Our target was a DUF2087 domain-containing protein from Eubacteriales.

Target sequence: MKSLNNFLDPEGRLVKFPSKRPLQMEALTYLAKKFSPDREYTEREVNELLLEWHTFKDPATLRRELYDRRFLDRDPYGRSYRLKEDFRRSLGGDGQEL

Starting binder sequence: QNAAELRKEILGSDPEALREAYNRYKESFEKLDLDDRASLKDALKNIADPLYGDGSGVDYDSPAYKKRKAAYKVVDKMTIEELRELLSDIKSLQ

Predicted complex (target, then binder):
């Protein structure tokens, strides 16, 4: 079974966005966990955080995937992003053991 | 879909919707580096997002999502001159 680790460099940065949907969701979950659950981010701040965690210089695509696949929420004007509530709850209250 | 078709679709959008999309990103639009193709692509996609439906958690398998992703593929292939021209035309309509 392929794992996300095959798509990370030694520093934990995503070196390629996987082509298979299950691995795409794993990669997006991994990236989403780099966001602070109690913080709002501007578009620029999201891009800068994503640049720390991937190597192919395409934070805009990753930002849109995180939004489209319900990891991030944003205001109607795209000025503020935050972890989507459903995902945040899966991490904060019970993330270790179900 | 090609750049000419996308240009016609965006410029022919509901004027109020296009103005609202532009106003969301006006500050970023005014600060665009016209020599940075990646920034121009991102700006155009930001304008296009609300024109192709809501960006707030629409099912990514939906027809609306698929249309938006198809538009992104066209944007990704546009030359820097095509991007500059379309972004300038969008601004001029405001």
């Amino acid at each position: 079974m392929k794992s996300l680790n095959n798509f990370l460099d030694p520093e934990g940065r995503l070196v390629k966005f996987p082509s298979k949907r299950p691995l795409q969701m794993e990669a997006l979950t991994y990236l989403a966990k780099k966001f602070s659950p109690d913080r709002e981010y501007t578009e620029r701040e999201v891009n800068e955080l994503l640049l720390e965690w991937h190597t192919f210089k395409d934070p805009a695509t990753l930002r849109r995937e995180l939004y489209d696949r319900r990891f991030l929420d944003r205001d109607p004007y795209g000025r503020s992003y935050r972890l989507k509530e459903d995902f945040r709850r899966s991490l904060g209250g019970d993330g270790q053991e179900l | 879909q090609n750049a000419a078709e996308l240009r016609k679709e965006i410029l022919g959008s509901d004027p109020e919707a296009l103005r609202e999309a532009y106003n969301r990103y006006k500050e970023s639009f005014e600060k665009l580096d016209l020599d940075d193709r990646a920034s121009l692509k991102d700006a155009l996609k930001n304008i296009a997002d609300p024109l192709y439906g809501d960006g707030s958690g629409v099912d990514y398998d939906s027809p609306a999502y698929k249309k938006r992703k198809a538009a992104y593929k066209v944007v990704d292939k546009m030359t820097i001159e095509e991007l500059r021209e379309l972004l300038s035309d969008i601004k001029s309509l405001q």

Every structure and binding effect here was computed, and none was measured.

## Design 1: D49->P + G55->E

We began with D49->P + G55->E. In the binder's third helix, D49 formed a salt bridge with target R64, while loop residue G55 grazed target Y67. The design ranked worse, so the starting binder remained the parent sequence. No reliable pose emerged. Proline may have cost both the salt bridge and the helix's regular shape, although either replacement could have been responsible.

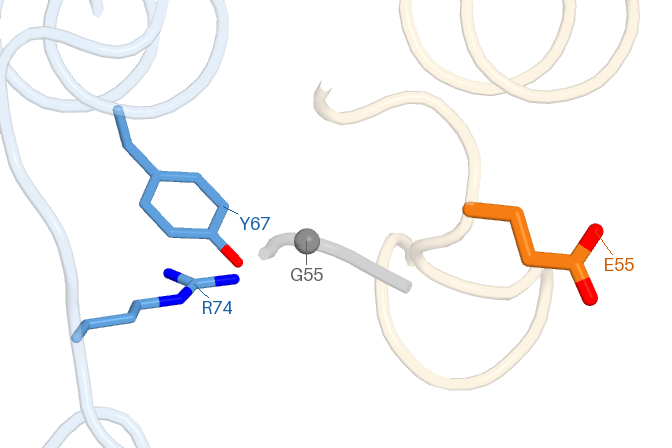
G55->E is laid onto the earlier pose near target Y67 and R74, with the old residue gray, the new orange and the target's blue. These views use one predicted model apiece and draw its polar contacts as dashes; the text counts only contacts that most of the models share.

## Design 2: E20->D

E20->D shortened a side chain in the binder's second helix that had no steady partner. The ranking hardly moved, and the parent sequence stayed. The aspartate only brushed target Y77, probably too lightly to matter.

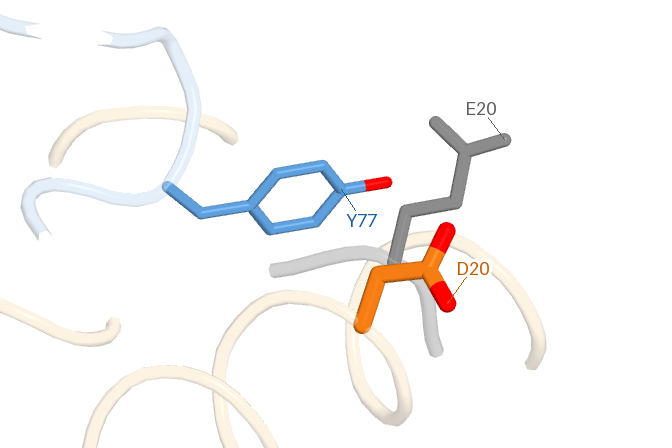
E20->D is shown beside target Y77.

## Design 3: K45->Y + G57->S

Next came K45->Y + G57->S. Binder K45, in helix 3, lay against target R64 despite their shared positive charge, and loop residue G57 skimmed target R70. This pair was predicted to bind worse and was dropped. With its placement uncertain, contacts could not explain why.

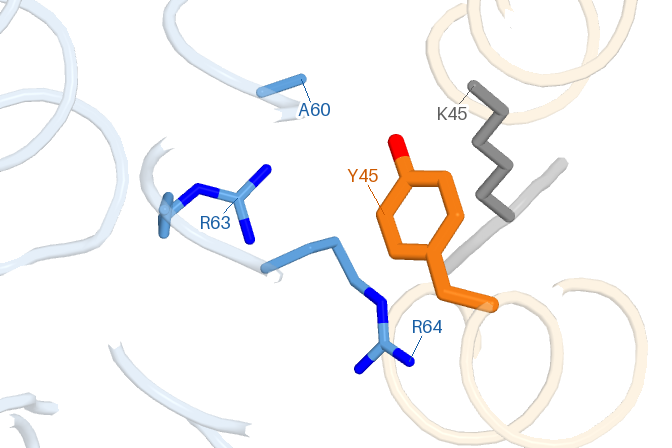
K45->Y appears with target A60, R63 and R64.

## Design 4: N46->D + D61->S

N46->D + D61->S altered two polar contacts. Binder N46, in helix 3, hydrogen-bonded to target R63 and R64, and loop residue D61 paired with target R21. The result was inferior by the score and had no dependable pose. An acid beside two arginines might sound attractive, but perhaps the neutral amide suited the local hydrogen bonding better.

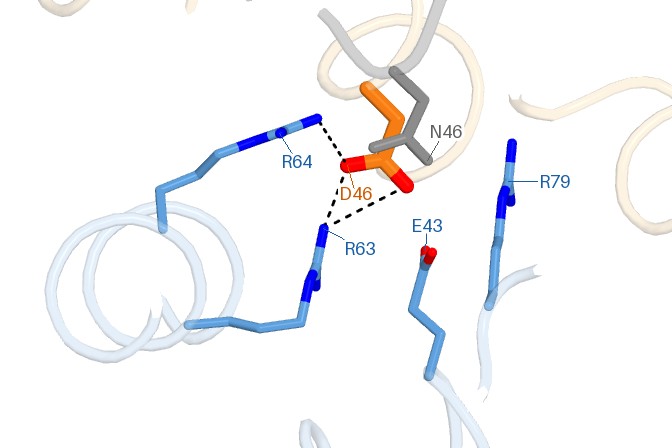
N46->D is drawn among target E43, R63, R64 and R79.

## Design 5: Y65->R

In the binder's fourth helix, Y65->R replaced a ring that rested on target D68. Predicted binding was about the same, so tyrosine stayed. The arginine formed salt bridges with target E65 and D68, but repulsion from nearby target R69 may have offset them.

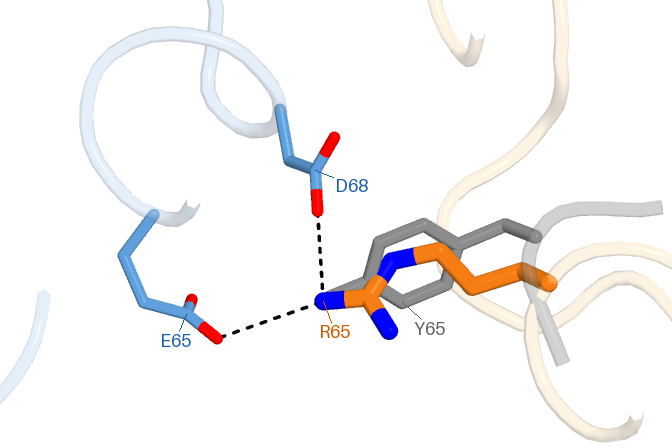
Y65->R is shown with target E65 and D68.

## Design 6: N46->D + G55->D

N46->D + G55->D put acids where the binder had hydrogen-bonded to target R63 and R64 and lightly touched target Y67. Together they were predicted to destabilize the complex, and no clear pose was found. A second setback involving D46 cast suspicion on it, though it was never tested alone.

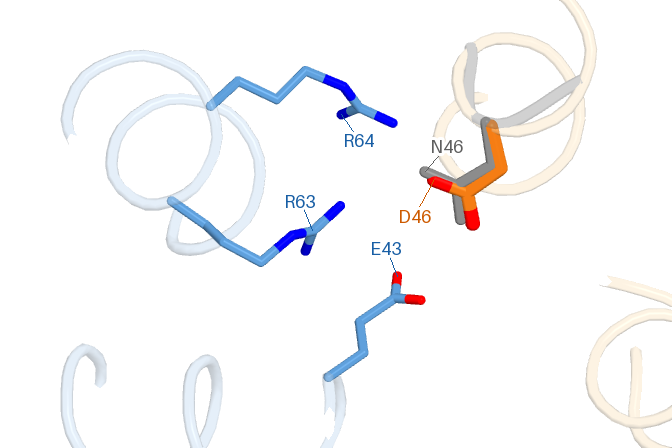
N46->D is overlaid on the earlier pose near target E43, R63 and R64.

## Design 7: N46->Y + S56->A

With N46->Y + S56->A, the amide bonded to target R63 and R64 became a ring, and a loop serine grazing target Y67 lost its hydroxyl. The design ranked worse than the parent sequence. Its geometry was unresolved, so crowding of the arginines was only a plausible explanation.

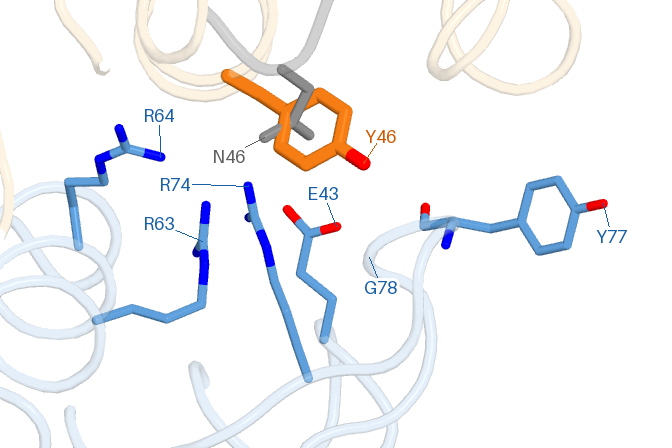
N46->Y appears among target E43, R63, R64, R74, Y77 and G78.

## Design 8: D61->G

D61->G removed the binder loop's salt bridge to target R21. By the score it was neither superior nor inferior, and it was not kept. The pose was uncertain, but the result suggested that this bridge was dispensable.

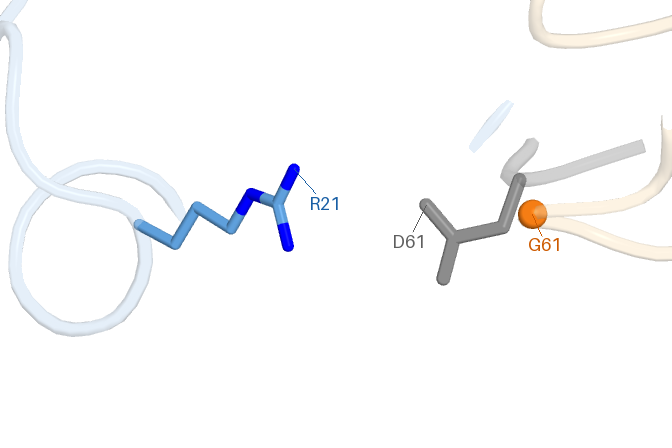
D61->G is shown near target R21.

## Design 9: D42->W + Y72->W

D42->W + Y72->W introduced two tryptophans. Binder D42, in helix 3, formed salt bridges with target R63 and R64 and touched A60, while binder Y72, in helix 4, leaned on target R64. The pair was predicted to bind worse and could not be placed reliably. Lost charge pairing or added bulk could have accounted for that.

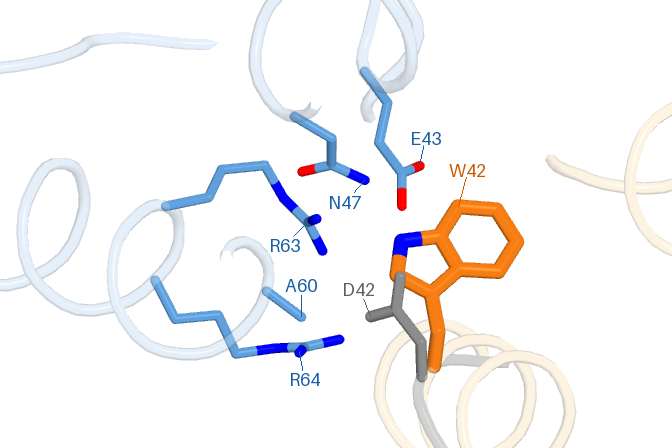
D42->W is laid onto the earlier pose beside target E43, N47, A60, R63 and R64.

## Design 10: K45->V

K45->V changed only the binder lysine lying along target R64. It proved inferior by the score. No trustworthy pose was available, but short, branched valine probably could not match lysine's reach, and it generally suits helices less well. Together with the earlier tyrosine design, this hinted at a preference for a long, flexible chain.

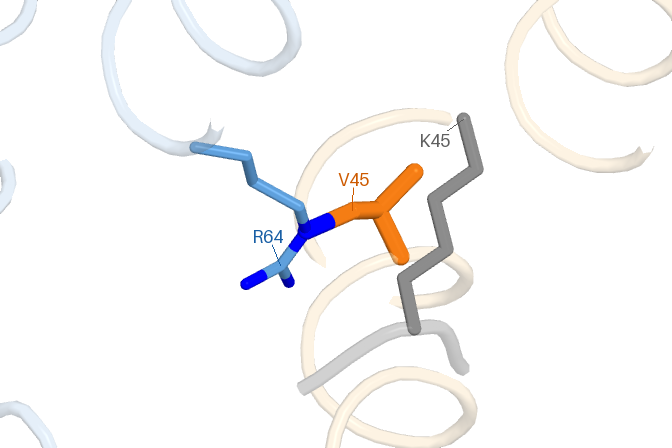
K45->V is drawn next to target R64.

## Design 11: K45->W + Y72->E

K45->W + Y72->E replaced two binder side chains that pressed against target R64. The combination was predicted to destabilize the complex and gave no settled pose. Any attraction from the new acid apparently failed to compensate for disturbing the packing around that arginine.

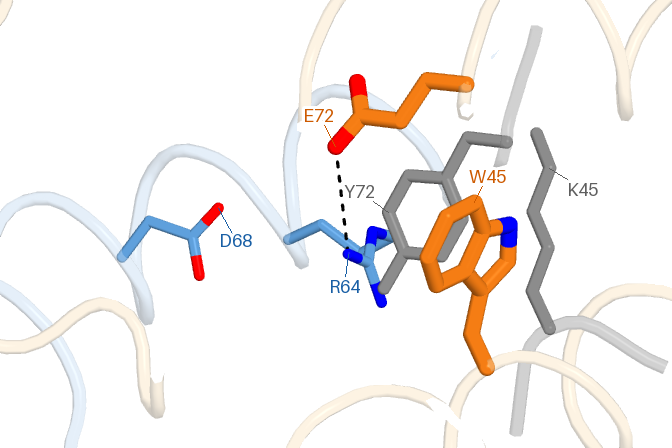
K45->W + Y72->E is shown with target R64 and D68.

## Design 12: N46->F + R68->F

N46->F + R68->F put phenylalanines in place of the binder's hydrogen-bond partner for target R63 and R64 and its helix 4 salt-bridge partner for target D68. It ranked worse, leaving the starting binder as the parent sequence. Although the pose was unclear, nonpolar rings could well have left those charged groups unsatisfied.

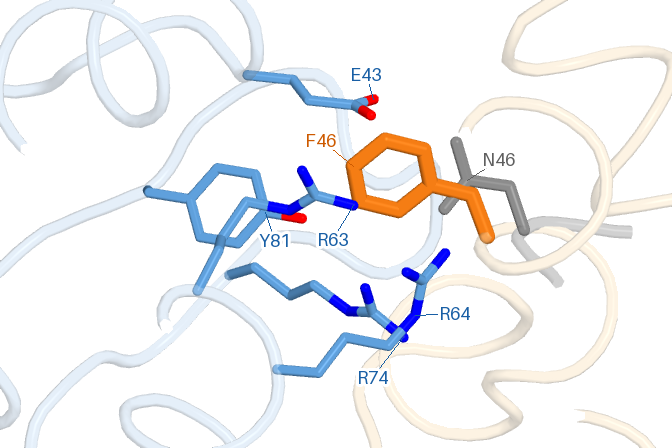
N46->F is overlaid on the earlier pose among target E43, R63, R64, R74 and Y81.

## Design 13: P50->V + D54->A

Then came P50->V + D54->A. Binder P50, in helix 3, had no steady target contact, and loop residue D54 only grazed target Y67. This design was predicted to bind far better and became the parent sequence.

V50 still had no steady partner, but A54 made a backbone hydrogen bond to target Y67. Binder V58 settled against target Y67 and D68 and made a backbone hydrogen bond to target R70, while binder D61 lost its bridge to target R21. Removing proline may have relaxed the helix, or removing the acid may have let the loop lie closer. The two effects were never separated.

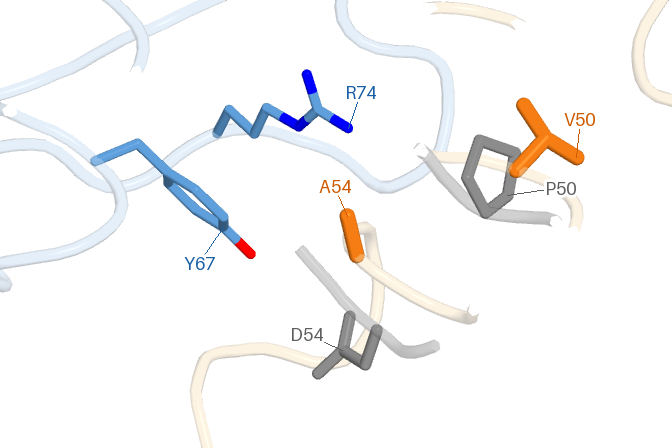
P50->V + D54->A appears with target Y67 and R74.

## Design 14: R24->A + K69->R

R24->A + K69->R involved binder helices 2 and 4. R24 hydrogen-bonded to the backbone of target P76 and touched target Y77, and K69 formed salt bridges with target E65 and D68. The pair was predicted to stabilize the complex, and both replacements were carried forward.

Binder R69 kept both bridges despite lying near the target's own R69. A24 still touched target Y77, now joined by binder V50. Alanine may have made room for that ring, or arginine may have spanned the two acids more comfortably.

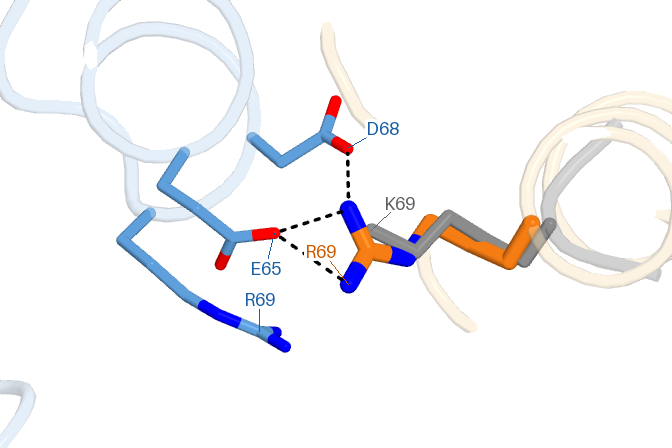
K69->R is shown beside target E65, D68 and R69.

## Design 15: D49->W + R69->Y

D49->W + R69->Y exchanged charges for aromatic rings. Binder D49 by then bridged target R64 and R74, and binder R69 bridged target E65 and D68. The design ranked far worse and was discarded.

W49 lay against target R64, Y67, D68 and R74 and hydrogen-bonded to D68, while Y69 touched target E65. The binder shifted, gaining contacts with target R21 and M25 as its A24 and Y25 let go of target Y77. The new packing seemed a poor substitute for the salt bridges and the earlier pose.

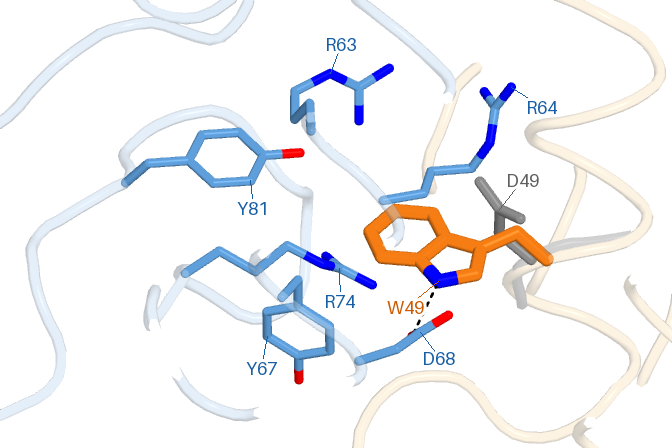
D49->W is shown with the old binder laid onto the new pose, near target R63, R64, Y67, D68, R74 and Y81.

## Design 16: N46->Y + R69->N

In N46->Y + R69->N, the old binder residues supplied a hydrogen bond to target R64 and salt bridges to target E65 and D68, respectively. The outcome was far inferior by the score, and the parent sequence stood. No convincing pose emerged. Tyrosine may have been too bulky, or neutral asparagine unable to hold the two acids.

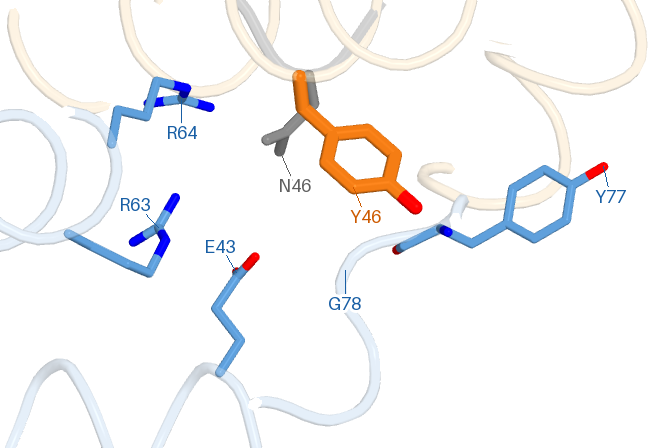
N46->Y is laid onto the earlier pose near target E43, R63, R64, Y77 and G78.

## Design 17: Y65->K + R69->K

Y65->K + R69->K placed two lysines in binder helix 4, where Y65 then hydrogen-bonded to target R69 and binder R69 paired with target E65 and D68. The design was predicted to bind far worse and was set aside.

K69 preserved both bridges, and K65 touched target D68 and hydrogen-bonded to its backbone. However, binder A54, G57 and V58 lost their contacts with target Y67. Since earlier designs had tolerated lysine at 69 and a positive charge at 65, the loosened loop seemed a likelier cause than charge alone.

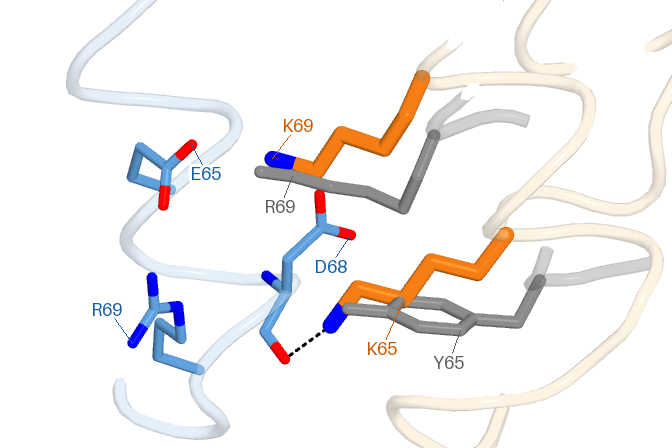
Y65->K + R69->K is drawn with target E65, D68 and R69.

## Design 18: A54->G + D59->E

A54->G + D59->E changed the binder loop itself. A54 made a backbone hydrogen bond to target Y67, and D59 brushed target R70. The replacements were predicted to destabilize the complex greatly, and neither was kept.

E59 gained a salt bridge to target R70, but G54 had no steady contact. The pose moved and, despite new hydrogen bonds elsewhere, binder Y25 and V50 lost target Y77 while binder D49 lost target R74. Glycine may have made the loop too flexible, though the glutamate could also have pulled it aside.

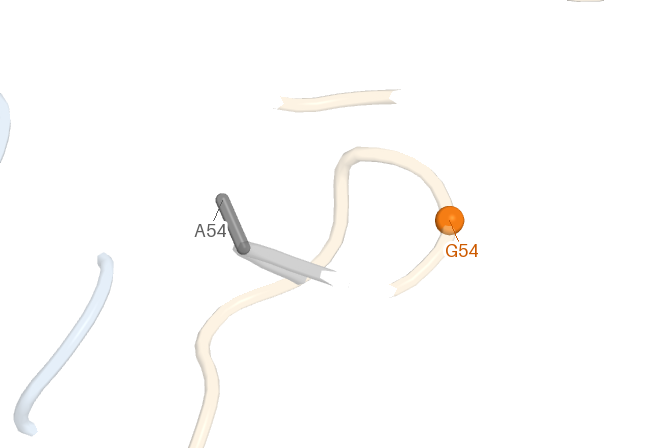
A54->G is shown with the old binder laid onto the new pose and no target residue close enough to draw.

## Design 19: Y65->F

Y65->F removed the hydroxyl from the binder tyrosine that hydrogen-bonded to target R69. It ranked better and was adopted. F65 rested on target D68, binder A54 gained contact with target R74, and binder D42 lost its touch on target A60. Freed from the hydrogen bond, the ring may have found a more comfortable fit.

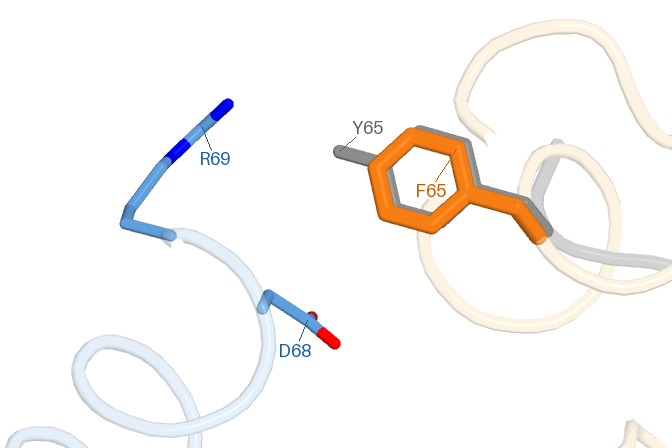
Y65->F appears beside target D68 and R69.

## What the predictions favored

Design 19 was the best overall, carrying R24->A + P50->V + D54->A + Y65->F + K69->R. It ranked far better than the start, and its interface was predicted with confidence.

Final binder sequence: QNAAELRKEILGSDPEALREAYNAYKESFEKLDLDDRASLKDALKNIADVLYGAGSGVDYDSPAFKKRRAAYKVVDKMTIEELRELLSDIKSLQ

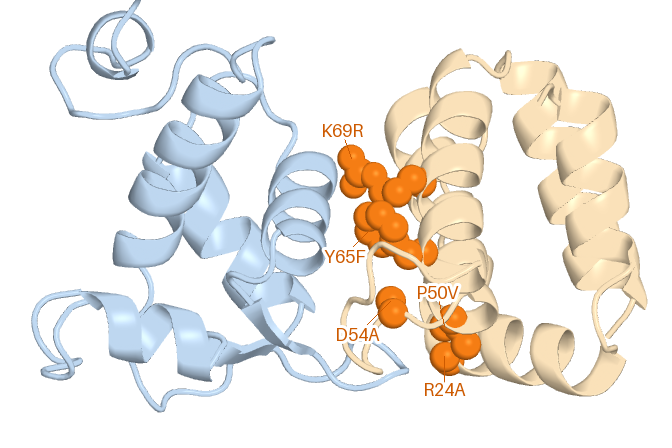
The whole final complex is shown with the target pale blue, the binder pale orange and the side chains that differ from the start as orange spheres.

So what did this target want? Around its R63, R64 and R74, the predictions favored binder acids at 42 and 49 and a small neutral amide at 46, with a long lysine at 45 and a tyrosine at 72 lying against target R64. Opposite target E65 and D68, they favored binder arginines at 68 and 69 beside a phenylalanine at 65.

They also favored a close-fitting binder loop, with alanine at 54 against target R74, backbone hydrogen bonds from G55 and G57 to target Y67, and valine at 58 against target Y67 and D68. Target Y77 was held by the binder's compact, nonpolar A24 and V50 and by hydrogen bonds from its E20 and Y25. The salt bridge to target R21 appeared optional.

Most replacements came in pairs, so individual blame remained tentative. Still, the predictions argued against bulky rings at binder positions 42, 45, 46 and 49, valine at 45, and acids at 46 or 55. They also disfavored changes that added local contacts while pulling the binder off target Y67 or Y77.